# Fitting a nanobody to a G39P domain from Dyella

A tryptophan near the end of the target's chain marks the binding site, beside a helical patch of hydrophobic and polar side chains. The target is the Replicative helicase inhibitor G39P N-terminal domain-containing protein from Dyella, possibly just one domain of it, and the binder is a 122-residue nanobody. Every structure and outcome here comes from a prediction model, not from experiment.

Target sequence: MPATRLEIELLLNNLDNAMPRLLNDNQGIEFWVEFLQRADAIKEQVTLDHYEWVSTRIDEIPMKYGMVPPSCWMSV

Starting nanobody: QVQLVESGGGLVQPGGSLRLSCAASGFTISDAIMGWYRQAPGKQRELVARFLSERSTRYADSVKGRFTISGDNAKNTVYLQMNSLKPEDTAVYYCNALEYDDSRGEFGDTYWGQGTQVTVSS

In silico complex, binder last:
């Protein structure tokens, strides 16, 4: 059963709020292992009509911390 | 010198299985996003599967449940196990690596293999 817009917003907020812990606990590529796992779990709950804006929001989360997301992972 | 060498392609009947291998040299696969892409005649190259670790994988919807990507760090090799093959899986399959640049803290260089042909036909 696909997530509602409100449920998606909560999932995105939870991921954003987890960033300080993820960055503190995981160095280098290990951060991306943890982040991408969580990002993909959110995208699994999203219908096609929400996919683009959710993907954009997910990319913006690491960018707020000066990090460049691996575009080939997120954009395909 | 970075190299990606694909193998394991061939001709198989519908419902059959194949296992593709991508042997990497010049970098360590645990420091990269590894991937399999495919290109059918007259179509754009499309993602099939990506691998960063056993916990961080991604599949195209058309192959979910049928294909499994995995890595063997000791052999520096990434695999694509393809089960329940269909004629629409016919394509050239390419291995791809997006290397992590630890000094910049971001992904950088991209490398492609030569491709291996998979043909699913009766």
């Amino acid at each position: 059963m696909p997530a509602t817009r409100l449920e998606i917003e909560l999932l995105l907020n939870n991921l954003d709020n987890a960033m300080p812990r993820l960055l503190n606990d995981n160095q280098g590529i290990e951060f991306w292992v943890e982040f991408l796992q969580r990002a993909d779990a959110i995208k699994e709950q999203v219908t096609l009509d929400h996919y683009e804006w959710v993907s954009t929001r997910i990319d913006e989360i690491p960018m707020k911390y000066g990090m460049v997301p691996p575009s080939c992972w997120m954009s395909v | 010198q970075v190299q990606l060498v694909e193998s394991g392609g061939g001709l198989v009947q519908p419902g059959g299985s194949l296992r593709l291998s991508c042997a990497a040299s010049g970098f360590t696969i645990s420091d990269a996003i590894m991937g399999w892409y495919r290109q059918a005649p007259g179509k754009q190259r499309e993602l099939v599967a990506r691998f960063l670790s056993e916990r961080s994988t991604r599949y195209a919807d058309s192959v979910k449940g049928r294909f499994t990507i995995s890595g063997d760090n000791a052999k520096n090799t990434v695999y694509l196990q393809m089960n329940s093959l269909k004629p629409e899986d016919t394509a050239v399959y390419y291995c791809n690596a997006l290397e992590y640049d630890d000094s910049r803290g971001e992904f950088g260089d991209t490398y492609w293999g030569q491709g291996t042909q998979v043909t699913v036909s009766s």

Numbering runs sequentially along each chain, without an antibody scheme. All mutations are in the binder, and each trial is built on and compared with the best design so far.

## The binder's loops against the target's tryptophans

Problem 1. What follows from S53T in CDR2 together with Y100R in CDR3?

Solution. The variant falls far behind in the prediction. Binder Y100 originally rests against target G28, I29 and W32, while S53 only grazes target V33. The variant has no reliable placement on the target. Trading an aromatic ring for a charge beside a hydrophobic patch is the likelier cause, though the mutations are not separated.

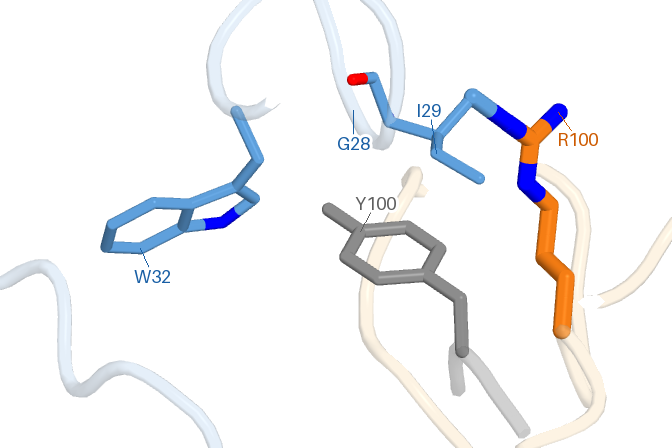
Y100R beside target G28, I29 and W32, with the old side chain gray, the new one orange and target residues blue. The close-ups each come from a single predicted structure, whose polar contacts are dashed; a bond that most other predictions lack is treated as absent in the text.

Problem 2. How does R58H, in CDR2, fare?

Solution. By the model, it is far less likely to bind. The arginine forms a salt bridge with target D40 and hydrogen bonds to target Y51 and the V76 backbone, despite the like charge of target K43 nearby. Histidine, shorter and mostly neutral, probably cannot span these partners, and no dependable pose emerges.

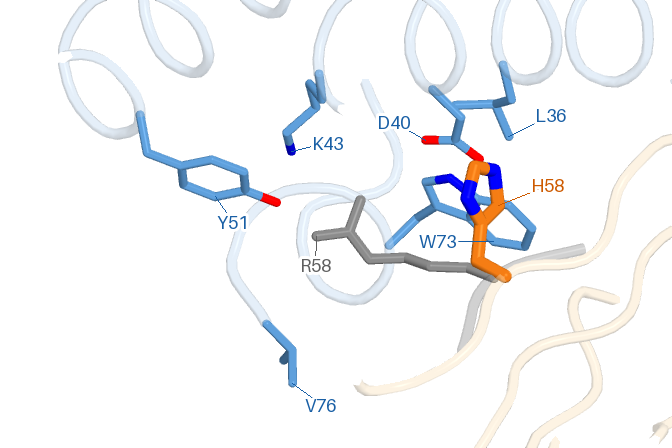
R58H laid onto the earlier pose, near target D40, K43, Y51 and V76.

Problem 3. What does F107W do in CDR3?

Solution. It comes out ahead in the prediction and is carried forward. Both rings lie against target I29, W32 and P70, so the larger indole may simply cover that hydrophobic surface better. Elsewhere, binder R58 leaves target K43 and pairs with target E44, while binder I33 loses touch with target W73.

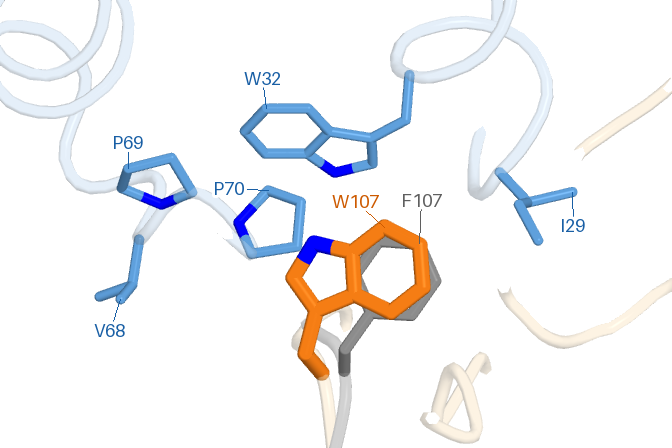
F107W among target I29, W32 and P70.

Problem 4. What happens with L52Y in CDR2 and W107E in CDR3?

Solution. The pair is less likely to bind, by the model, and is dropped. The nanobody docks differently. Tyrosine keeps the leucine's contacts with target I29 and V33 but loses W32. Glutamate gives up the tryptophan's packing on target I29, W32 and P70 and merely brushes V68. A carboxylate seems poorly suited to that patch, but either mutation could contribute.

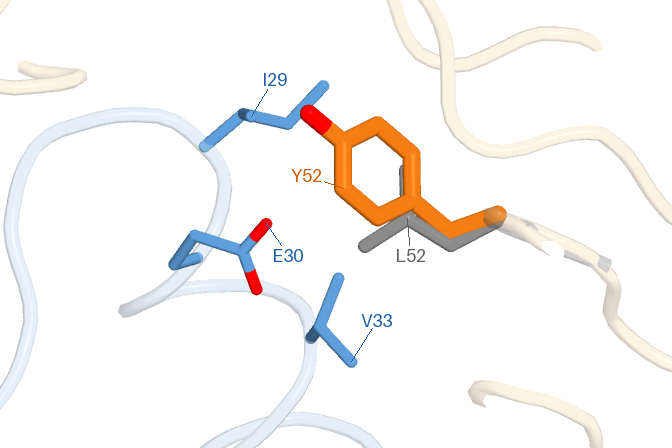
L52Y near target I29, E30 and V33, with the old binder laid onto the new pose.

Problem 5. What is the effect of T57I and Y59W, both in CDR2?

Solution. The prediction stays about level, and neither is kept. Position 57 only skims target D40 before and after, and neither ring at 59 makes lasting contact. The added hydrophobic bulk apparently has nothing to settle against.

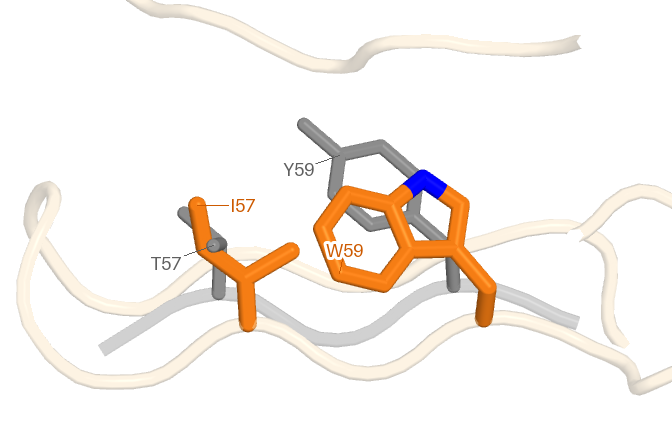
T57I and Y59W, with no target residue close enough to draw.

Problem 6. How does the CDR3 mutation Y100N fare alone?

Solution. It lands far behind in the prediction. With the ring gone from target G28, I29 and W32, the model finds no convincing pose. Both a long, charged replacement and a small, neutral one have now accompanied this collapse, suggesting that the aromatic surface anchors CDR3.

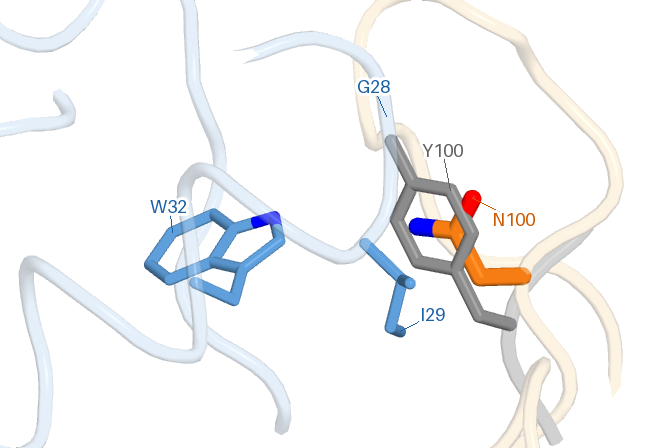
Y100N beside target G28, I29 and W32.

## CDR2 and its neighbours along the target helix

Problem 7. What does T57Y do on its own?

Solution. The model rates it about as likely to bind, so it is not retained. Like threonine, tyrosine hardly reaches target D40. Binder R55 gains a salt bridge to target E30, packing on V33 and a backbone hydrogen bond to Q37, yet these bring no clear predicted benefit.

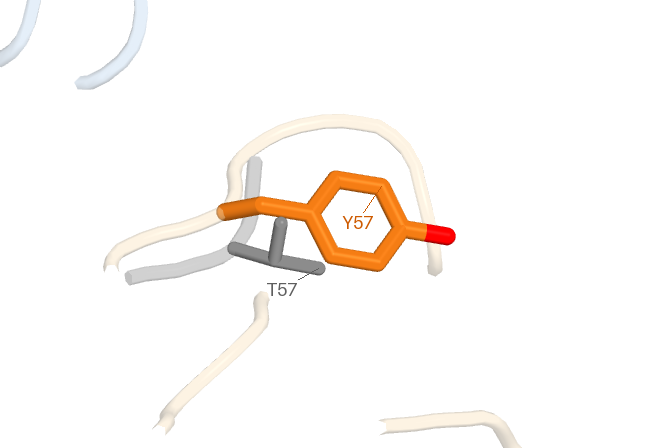
T57Y, with no target residue near enough to be shown.

Problem 8. What comes of R50K in CDR2 with L98W in CDR3?

Solution. This variant comes out behind in the prediction. Binder R50, by now paired with target D40, becomes a lysine that packs on target C72 and W73 and hydrogen bonds to the C72 and S75 backbone. Position 98 moves from target P70 and W73 to P70, S71 and C72.

Binder I33, L52 and S56 gain contact with target W73, while binder R58 and K64 lose their salt bridges to target E44. The bulky tryptophan may disturb the fit, but these mixed changes single out no cause.

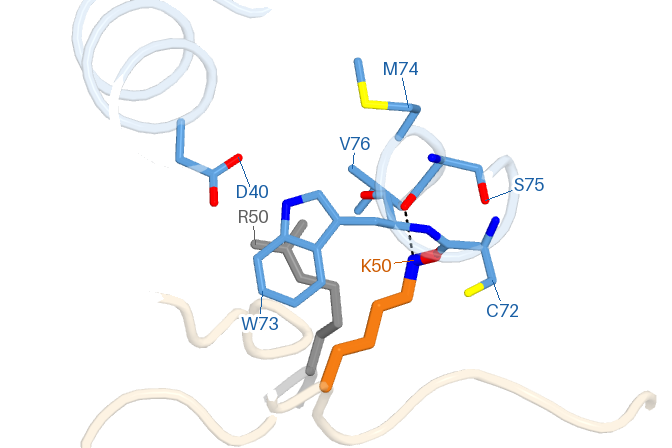
R50K near target D40, C72, W73 and S75.

Problem 9. How do D31N in CDR1 and S56L in CDR2 perform together?

Solution. They make binding more likely, by the model, and both stay. Position 31 remains at the fringe of target I29. At 56, serine's glancing contacts give way to leucine packing on target V33, L36, Q37 and W73. Filling this space between the helix and the tryptophan plausibly helps, though D31N may contribute.

Binder I33 regains target W73, and binder R50 turns from target D40 to C72. The salt bridges to target E44 vanish here too, so they appear dispensable.

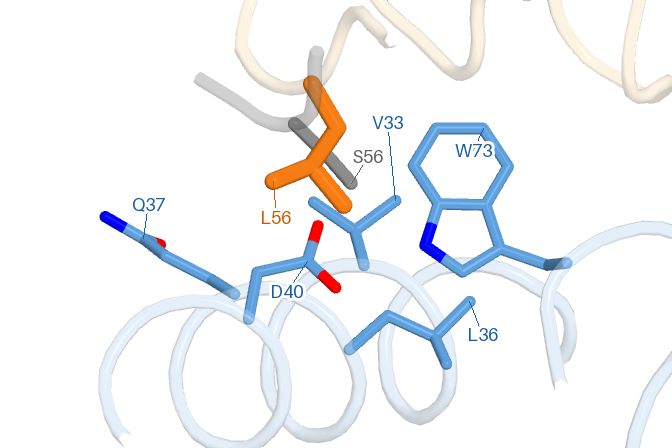
S56L among target V33, L36, Q37 and W73.

## The surface around target W73

Problem 10. What results from combining R50N and T57Y in CDR2?

Solution. The combination pulls ahead in the prediction and becomes the best design so far. Asparagine keeps the arginine's packing on target W73 but gives up its contacts with C72, including a backbone hydrogen bond. Position 57 remains marginal to target W73. Binder L52 gains target W32, and binder R55 loses a hydrogen bond to target Q37.

Since T57Y made little difference earlier, a compact, uncharged residue at 50 may be the benefit, although that earlier trial had a different background.

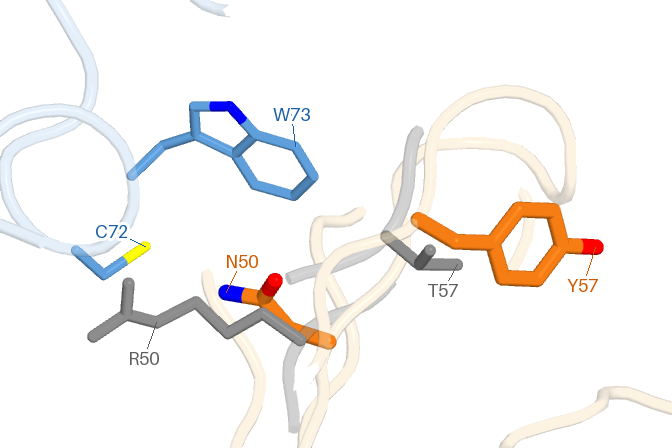
R50N and T57Y, with target C72 and W73.

Problem 11. What about A32N in CDR1 with the reversion Y57T in CDR2?

Solution. By the model, binding becomes far less likely. Before and after, binder position 32 scarcely meets target I29, and 57 scarcely meets target W73. Binder L52 loses target W32, but the contacts do not explain so large a drop. Given the earlier tolerance at 57, asparagine disturbing CDR1 is one possibility.

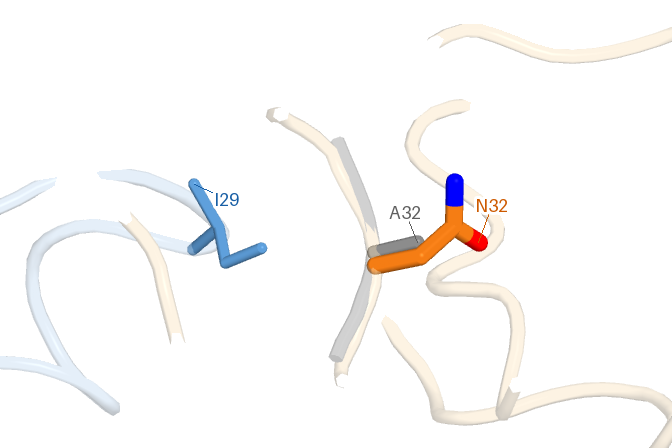
A32N near target I29.

Problem 12. How do I33V in CDR1 and L56I in CDR2 fare?

Solution. The prediction puts them behind. The shorter valine keeps target C72 and W73 but no longer reaches P70. Isoleucine at 56 holds target L36, Q37 and W73 and adds target V33, while binder L52 slips off W73. Lost reach at 33 or altered branching at 56 could loosen the fit around the tryptophan.

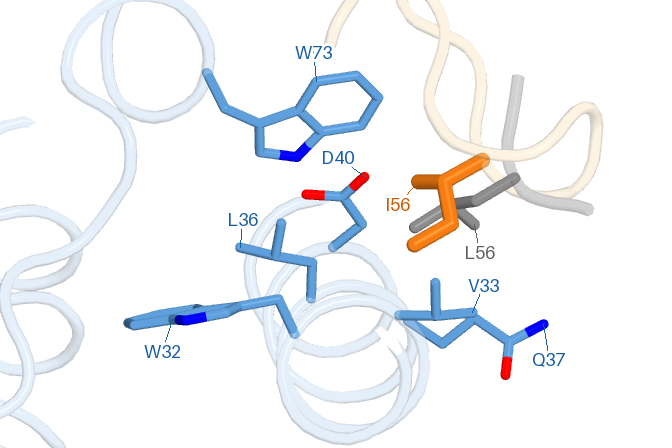
L56I among target V33, L36, Q37 and W73.

Problem 13. What changes with F51L and Y57L in CDR2?

Solution. The variant is roughly even in the prediction and is set aside. Both positions stay on the outskirts of target W73, which may explain their tolerance. Binder L52 again loses target W32, so that loss alone is unlikely to account for the A32N and Y57T result.

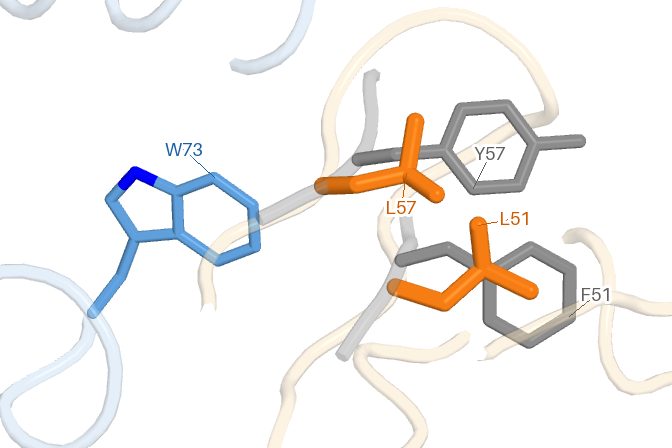
F51L and Y57L near target W73.

## CDR2 between target I29 and D40

Problem 14. What is the outcome of L52I with L56H in CDR2?

Solution. The model finds this pair more likely to bind, and both are adopted. Isoleucine keeps the leucine's partners, target I29, W32, V33 and W73. Histidine preserves packing on target L36, Q37 and W73 and also reaches D40, forming a hydrogen bond. Binder R55 loses its salt bridge to target E34.

A ring that both packs and donates a hydrogen bond seems well matched to this partly polar spot, though the new shape at 52 may share the credit.

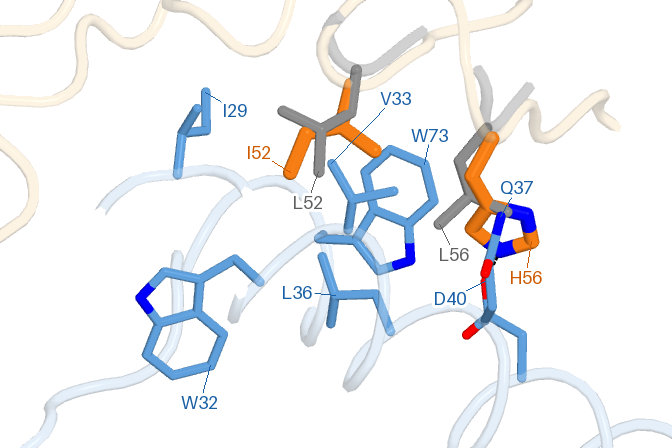
L52I and L56H with target I29, W32, V33, L36, Q37, D40 and W73.

Problem 15. How do I52V and S53Y, neighbours in CDR2, turn out?

Solution. They trail far behind in the prediction. Valine loses target W32 while keeping I29, V33 and W73. Where serine made only slight contact, tyrosine packs on target I29, E30 and V33 and hydrogen bonds to E30. Binder R55 switches from target E30 to E34, and binder R58 loses its hydrogen bond to the target C72 backbone. The new contacts evidently do not compensate, perhaps because valine underfills its space or tyrosine displaces the loop.

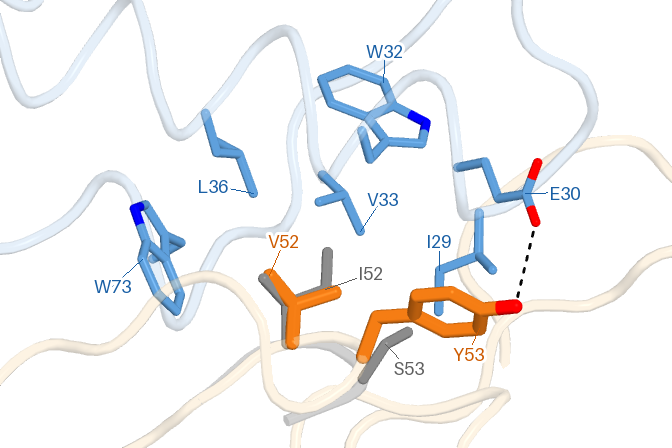
I52V and S53Y with target I29, E30, W32 and V33.

Problem 16. What does I52N do alone in CDR2?

Solution. It leaves the nanobody far less likely to bind, by the model. Asparagine touches only target V33, giving up I29, W32 and W73, and the pose shifts. Binder H56 loses target L36 and Q37, and binder R58 loses the target C72 backbone. A polar amide in this hydrophobic cluster appears to unseat its neighbours as well.

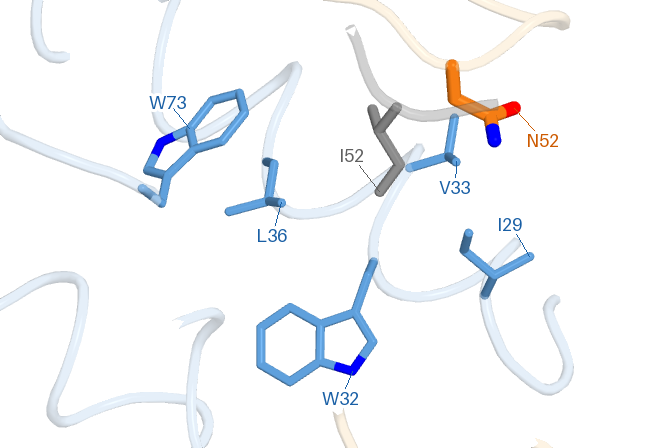
I52N among target I29, W32, V33 and W73.

## What this target wants from a binder

The best design overall comes from trial 14 and carries D31N, R50N, L52I, S56H, T57Y and F107W. It finishes far ahead of the start in the prediction, with a confidently modelled interface.

Final nanobody: QVQLVESGGGLVQPGGSLRLSCAASGFTISNAIMGWYRQAPGKQRELVANFISERHYRYADSVKGRFTISGDNAKNTVYLQMNSLKPEDTAVYYCNALEYDDSRGEWGDTYWGQGTQVTVSS

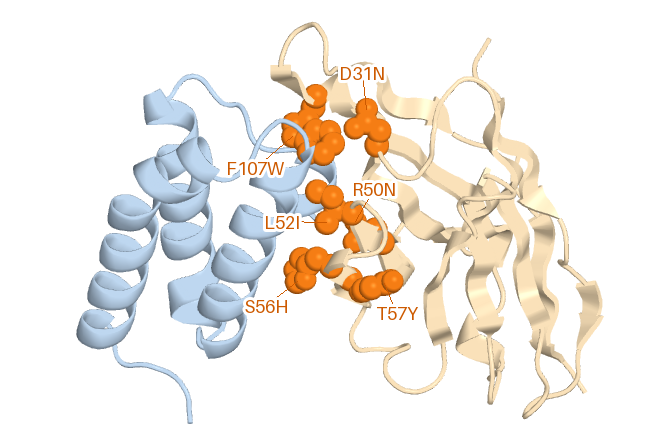
The final complex, with the target pale blue, the binder pale orange and side chains that differ from the start as orange spheres.

The predictions favor aromatic rings in CDR3: Y100 against target G28, I29 and W32, and W107 against target I29, W32 and P70. They favor isoleucine or leucine at 52, spanning both target tryptophans, with binder I33 and L98 covering target P70 and C72.

Around target W73, the preferred design has a compact asparagine at 50, a histidine at 56 that packs while hydrogen bonding to target D40, and an arginine at 58 reaching the target C72 and W73 backbone. Binder R55 pairs with target E30. The choices at 50 and 56 arrive in paired mutations, so their individual value is uncertain. Positions 51, 57 and 59 appear tolerant of the swaps tried.

The predictions most clearly disfavor asparagine at 52 or 100 and histidine at 58. Paired trials also caution against charge at 100 or 107, valine at 33 or 52, extra bulk at 52, 53 or 98, and asparagine at 32. Added contacts at the rim do not seem to make up for a disturbed hydrophobic core.